Interviewer: The target is an acyl-CoA thioesterase from Gemmatimonadaceae.

Target sequence: MRFPLETRYPDYDTKGHVNNATFLTFFEMARGRAWVDVMGQPVDPDFILAEANVRYVSEAMIGEQLDIEITTTEVRTKAWVWSYAVRSVSDGRLVAEGRTVQVMFDYADKRPIPISEEVRKGLALV

Starting binder: GIRIRRDGDVLVAEMRDDDGKTSVFQRNPKFSDSDDGFEDGDESNEEAIERFVATVKRSPNAAIRAQADAVRAELRAFFAANQ

Designer: All structures and outcomes here are model predictions, untested by experiment.

Interviewer: With K21N+V24E in the binder, is predicted binding stronger or weaker?

Designer: Much weaker, with no reliable pose. In the starting design, K21 rests against target R55 and V57, while V24 pairs backbones with target V54. Either replacement could be responsible.

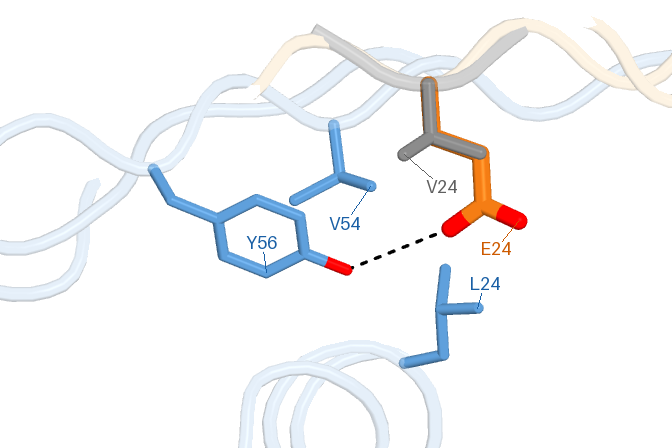
V24E near target L24, V54 and Y56, with the old side chain gray, the new orange and the target blue. These views use one predicted model apiece and draw its polar contacts as dashes; the text goes by what most predictions agree on, which may be fewer bonds.

Interviewer: True or false: D17L+Q26L boosts predicted affinity.

Designer: False; it falls sharply, and placement becomes uncertain. Leucine cannot keep binder D17's salt bridge to target R55, a plausible cost, though Q26, which pairs backbones with target A52, also changes.

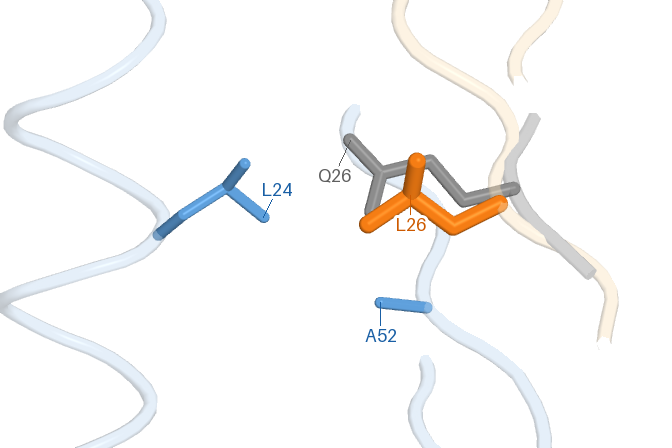
Q26L beside target L24 and A52.

Interviewer: Judge K21N+T55R+R58Q: does predicted binding drop?

Designer: Yes, steeply, leaving no dependable pose. Binder helix residues T55 and R58 originally meet target E51. Glutamine gives up R58's salt bridge, and the new arginine apparently cannot compensate.

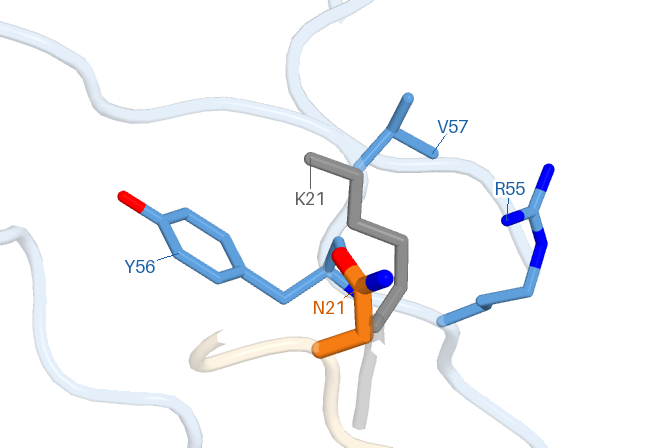
K21N beside target R55, Y56 and V57.

Interviewer: Would D17E+F25D+D35Y make a stronger or weaker binder?

Designer: Far weaker, by prediction, without a settled pose. Position 17 stays acidic and loop residue D35 only grazed target K78, so I suspect losing the F25 ring against target N53, though nothing isolates it.

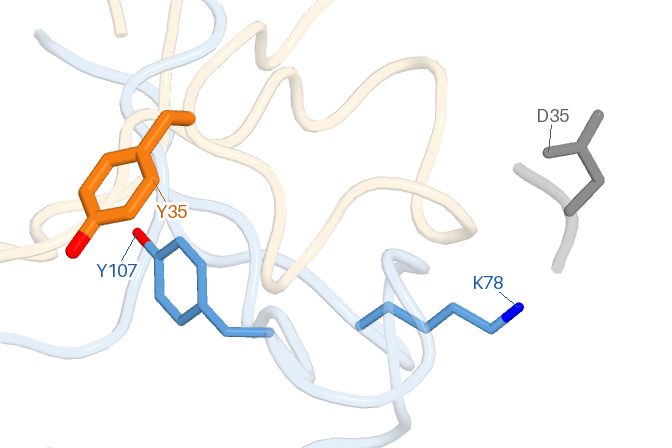
D35Y overlaid on the earlier pose, near target K78 and Y107.

Interviewer: True or false: K21N+V24T raises computed affinity.

Designer: False; it plunges, and docking is unresolved. Threonine resembles valine in shape and could keep the backbone bonds to target N53 and V54, while asparagine shortens lysine's reach. The cause remains unclear.

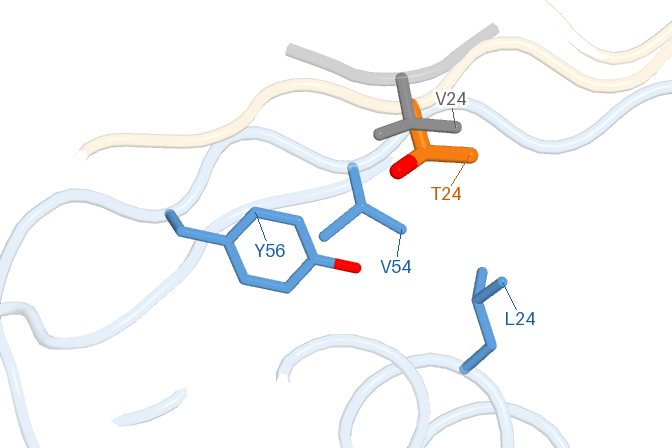
V24T near target L24, V54 and Y56.

Interviewer: Does K21N+S23V+D40Y lower predicted binding?

Designer: No, it climbs greatly, and this becomes the working design. N21 makes less contact than lysine did, but V23 packs against target R55, which serine only brushed. Y40 covers target F105 and P112, where aspartate had no lasting contact. Binder F31 and F38 gain nonpolar contacts too, although D33 loses its salt bridge to target R76. Extra hydrophobic burial probably helps, but no single replacement can take credit.

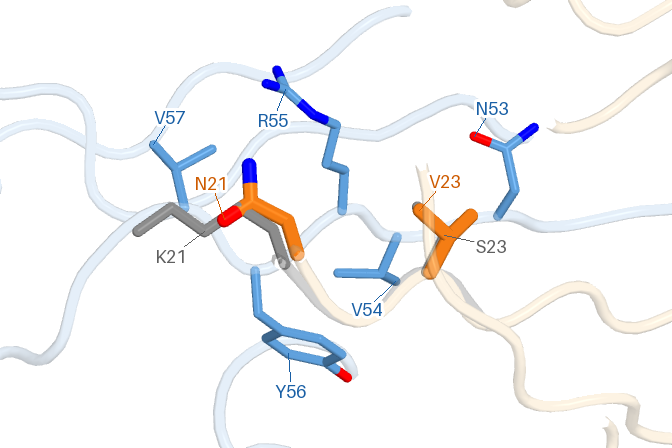
K21N+S23V along target N53 through V57.

Interviewer: Next step: is T22I+T55L+R58F predicted to bind more strongly or weakly?

Designer: Much more weakly. I22 preserves the contacts with target Y56, but target E51 loses a hydrogen bond from binder T55 and salt bridges from R58 and R27. Nonpolar side chains seem poor partners for that carboxylate.

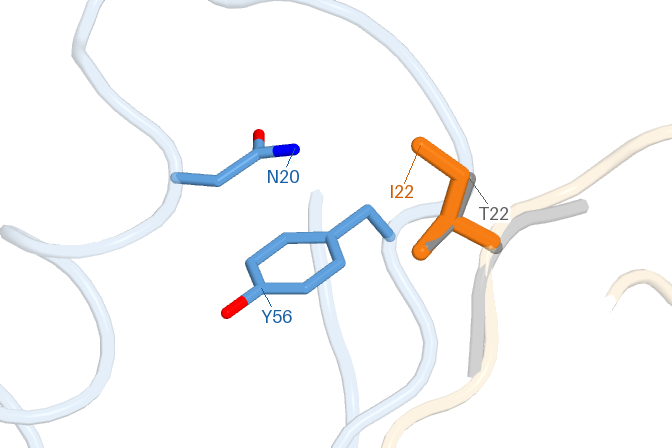
T22I beside target N20 and Y56.

Interviewer: True or false: V10F+F31L improves modelled affinity.

Designer: False; it drops a long way. Binder F31 spanned target I48, A50, V103, F105 and P112; leucine reaches only F105 and K110, and the new F10 just skims I48. The binder shifts, losing its D17 salt bridge and T22 backbone pairing. The ring may be an anchor.

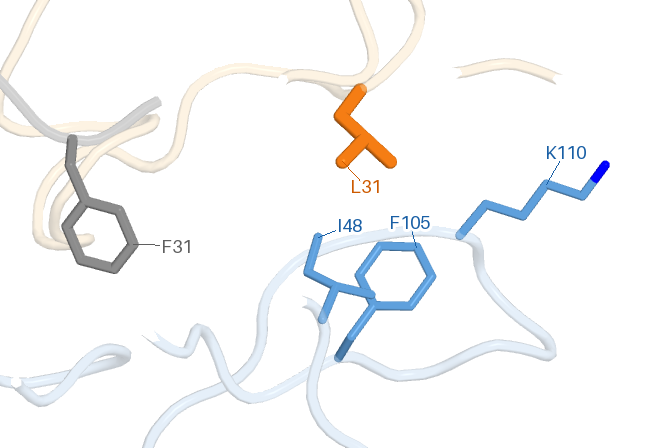
F31L near target I48, F105 and K110, with the old binder overlaid on the new pose.

Interviewer: Judge V23D+D36L+F38Q: does expected binding fall?

Designer: Yes, heavily, with no trustworthy pose. Binder V23 lay against target R55, D36 against T77, and F38 against A50, A79, V101 and V103. Polar replacements at 23 and 38 plausibly sacrifice hydrophobic packing.

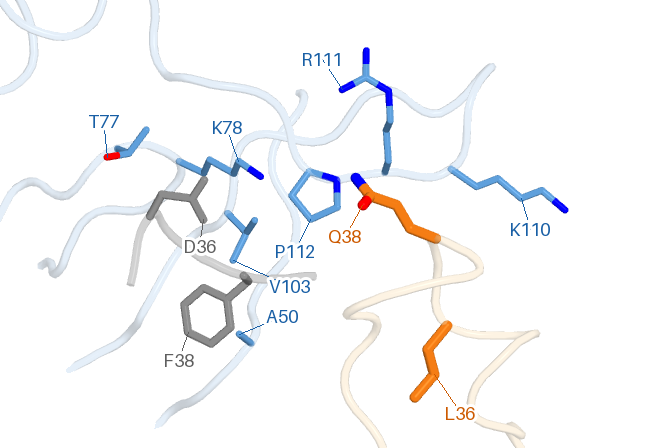
D36L+F38Q overlaid on the earlier pose, near target A50, T77, K78 and V103.

Interviewer: And V24E+F38L, stronger or weaker?

Designer: Predicted stronger, so both carry forward into the working design. E24 keeps the backbone pairing with target V54. L38 packs against target K78, V103 and P112 and adds a backbone hydrogen bond to K78. Binder D36 gains a hydrogen bond to target T77, though R27 loses its salt bridge. Perhaps the loop seats better. V24E also appeared in a much weaker variant, so context matters.

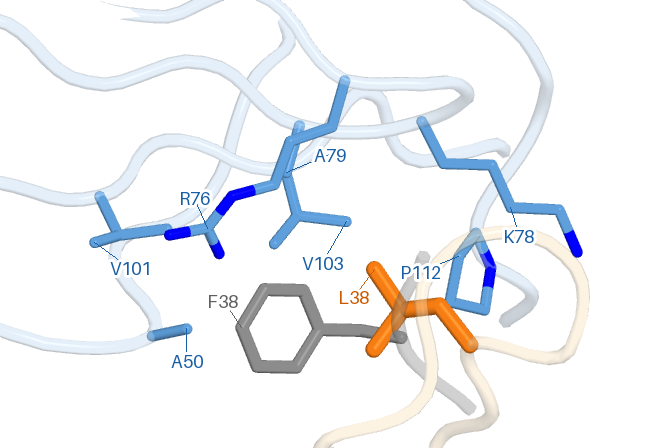
F38L among target A50, K78, A79, V103 and P112.

Interviewer: True or false: Q26E+R27L increases predicted affinity.

Designer: False; it declines markedly. E26 still pairs with target A52, but L27 gives up arginine's packing against target E51. New salt bridges form elsewhere, yet binder D19 loses its own, and the D36 and L38 hydrogen bonds disappear, possibly loosening the loop.

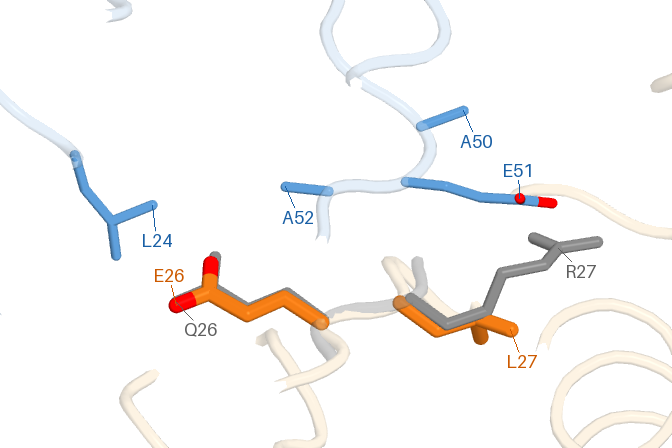
Q26E+R27L beside target L24, A50, E51 and A52.

Interviewer: Does D17Y+E24K reduce computed binding?

Designer: Yes, severely, and no convincing pose emerges. Tyrosine removes a salt bridge to target R55, and lysine reverses a charge on the binder's pairing strand. Both could make that arginine's surroundings less welcoming.

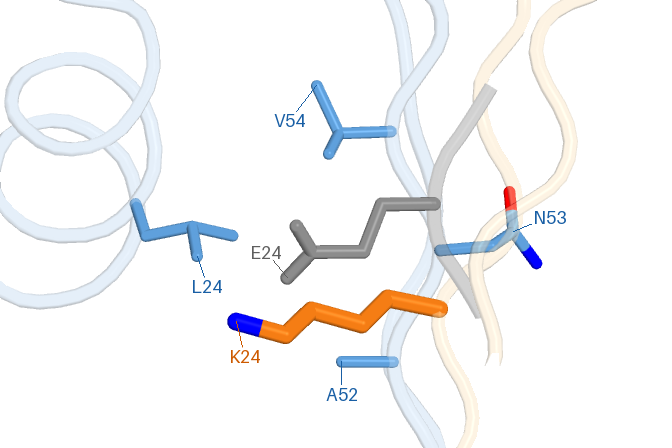
E24K overlaid on the earlier pose, near target L24, A52, N53 and V54.

Interviewer: Would V23L+Q26E+F31G strengthen or weaken predicted binding?

Designer: Weaken it greatly, leaving the pose in doubt. Beside the changes facing target R55 and A52, glycine strips the binder's ring from the patch around target F105, my likeliest explanation.

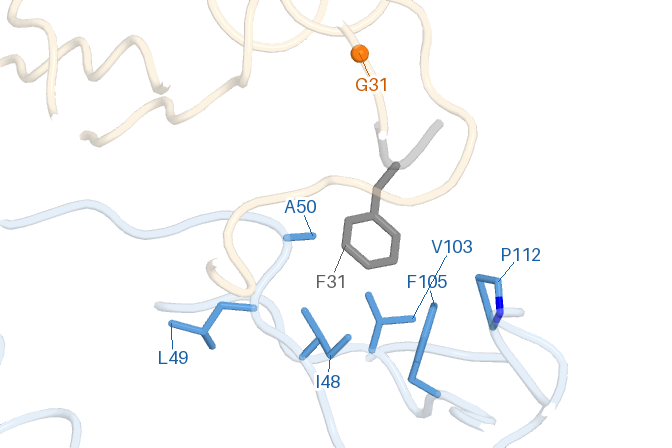
F31G overlaid on the earlier pose, near target I48, A50, V103, F105 and P112.

Interviewer: True or false: L11A+F25Q+K57E lifts modelled affinity.

Designer: False; it sinks, with no credible placement. Of these binder residues, only F25 steadily touched the target, at N53. Losing that ring may matter, or L11A may loosen the binder's fold.

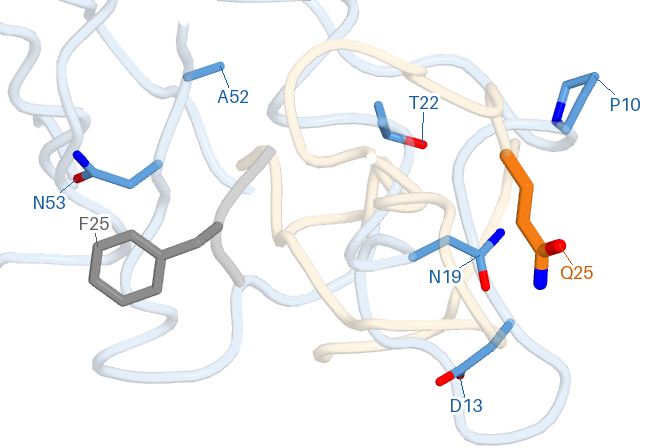
F25Q overlaid on the earlier pose, near target N19, T22, A52 and N53.

Interviewer: Judge V23Q+E24A: does predicted binding drop?

Designer: Yes, substantially. Q23 leaves target R55 to hydrogen-bond with target E51 and N53, and A24 pairs with target A52 instead of V54. The strand appears to slip out of register, and both salt bridges to R55 vanish.

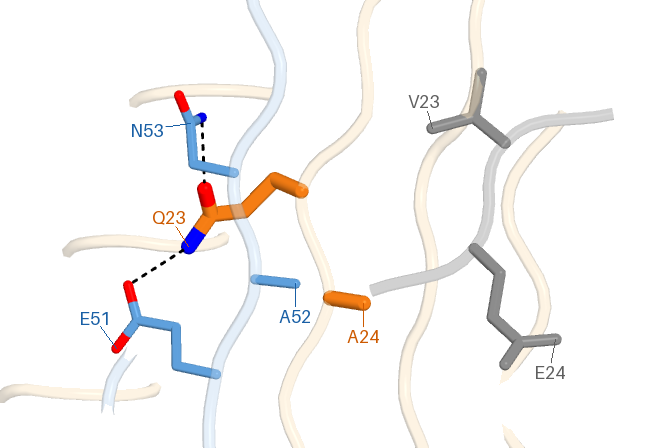
V23Q+E24A near target E51, A52 and N53, with the old binder overlaid on the new pose.

Interviewer: Is Q26M+R27H+F31W expected to be stronger or weaker?

Designer: Far weaker. M26 adds packing against target L24, A52 and N53, but H27 hardly reaches target E51, and W31 misses target V103. Binder D36 and L38 also lose contacts, so tryptophan may be too bulky for the loop.

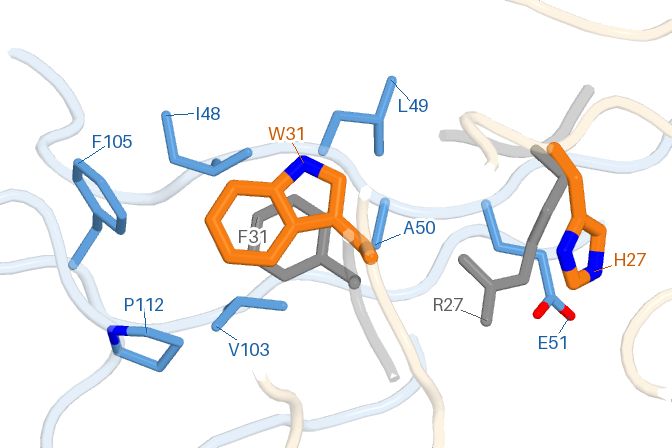
R27H+F31W near target I48, A50, E51, V103 and F105.

Interviewer: True or false: D17K+Q26H+L38F boosts predicted affinity.

Designer: False; it falls far, with no reliable docking. Lysine puts a positive charge where aspartate paired with target R55, and phenylalanine undoes the leucine beside target K78. Their effects cannot be separated from that of H26.

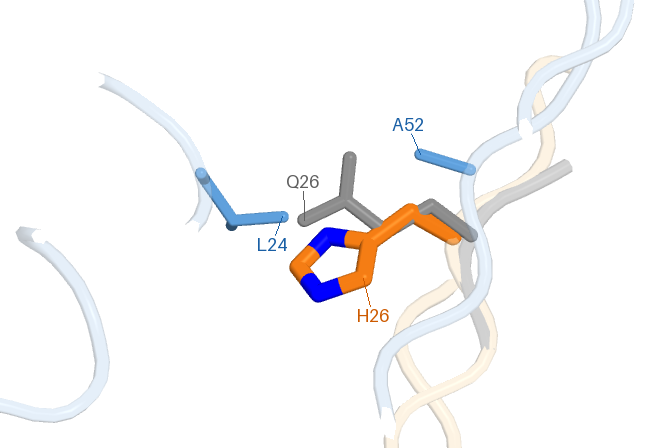
Q26H beside target L24 and A52.

Interviewer: Which design comes out best?

Designer: The one carrying K21N+S23V+V24E+F38L+D40Y, predicted to bind far better than the start, with a confidently modelled interface.

Final sequence: GIRIRRDGDVLVAEMRDDDGNTVEFQRNPKFSDSDDGLEYGDESNEEAIERFVATVKRSPNAAIRAQADAVRAELRAFFAANQ

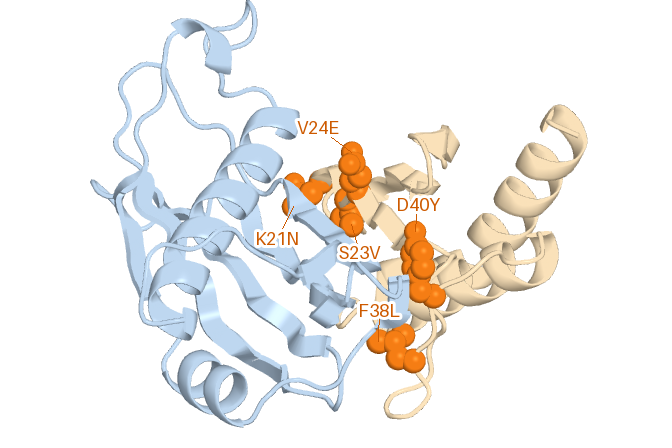
The final complex, with the target pale blue, the binder pale orange and replaced side chains as orange spheres.

Interviewer: What does this target want from a binder?

Designer: The predictions favor a strand whose positions 22, 24, 26 and 28 pair backbones with target Y56, V54, A52 and A50. Around target R55, they favor the binder's acidic D17 and D19 plus nonpolar V23. Binder F25 covers target N53, while R27, T55 and R58 supply packing, a hydrogen bond and a salt bridge to target E51.

In the binder's loop, they favor hydrophobic F31, L38 and Y40 over the target patch around V103, F105 and P112, with D35 and D36 hydrogen-bonding to target T77.

They disfavor removing the charged partners of R55 and E51, putting polar residues at binder 23 or 25, and shrinking or enlarging F31. Every replacement came with others, so these preferences remain inferences.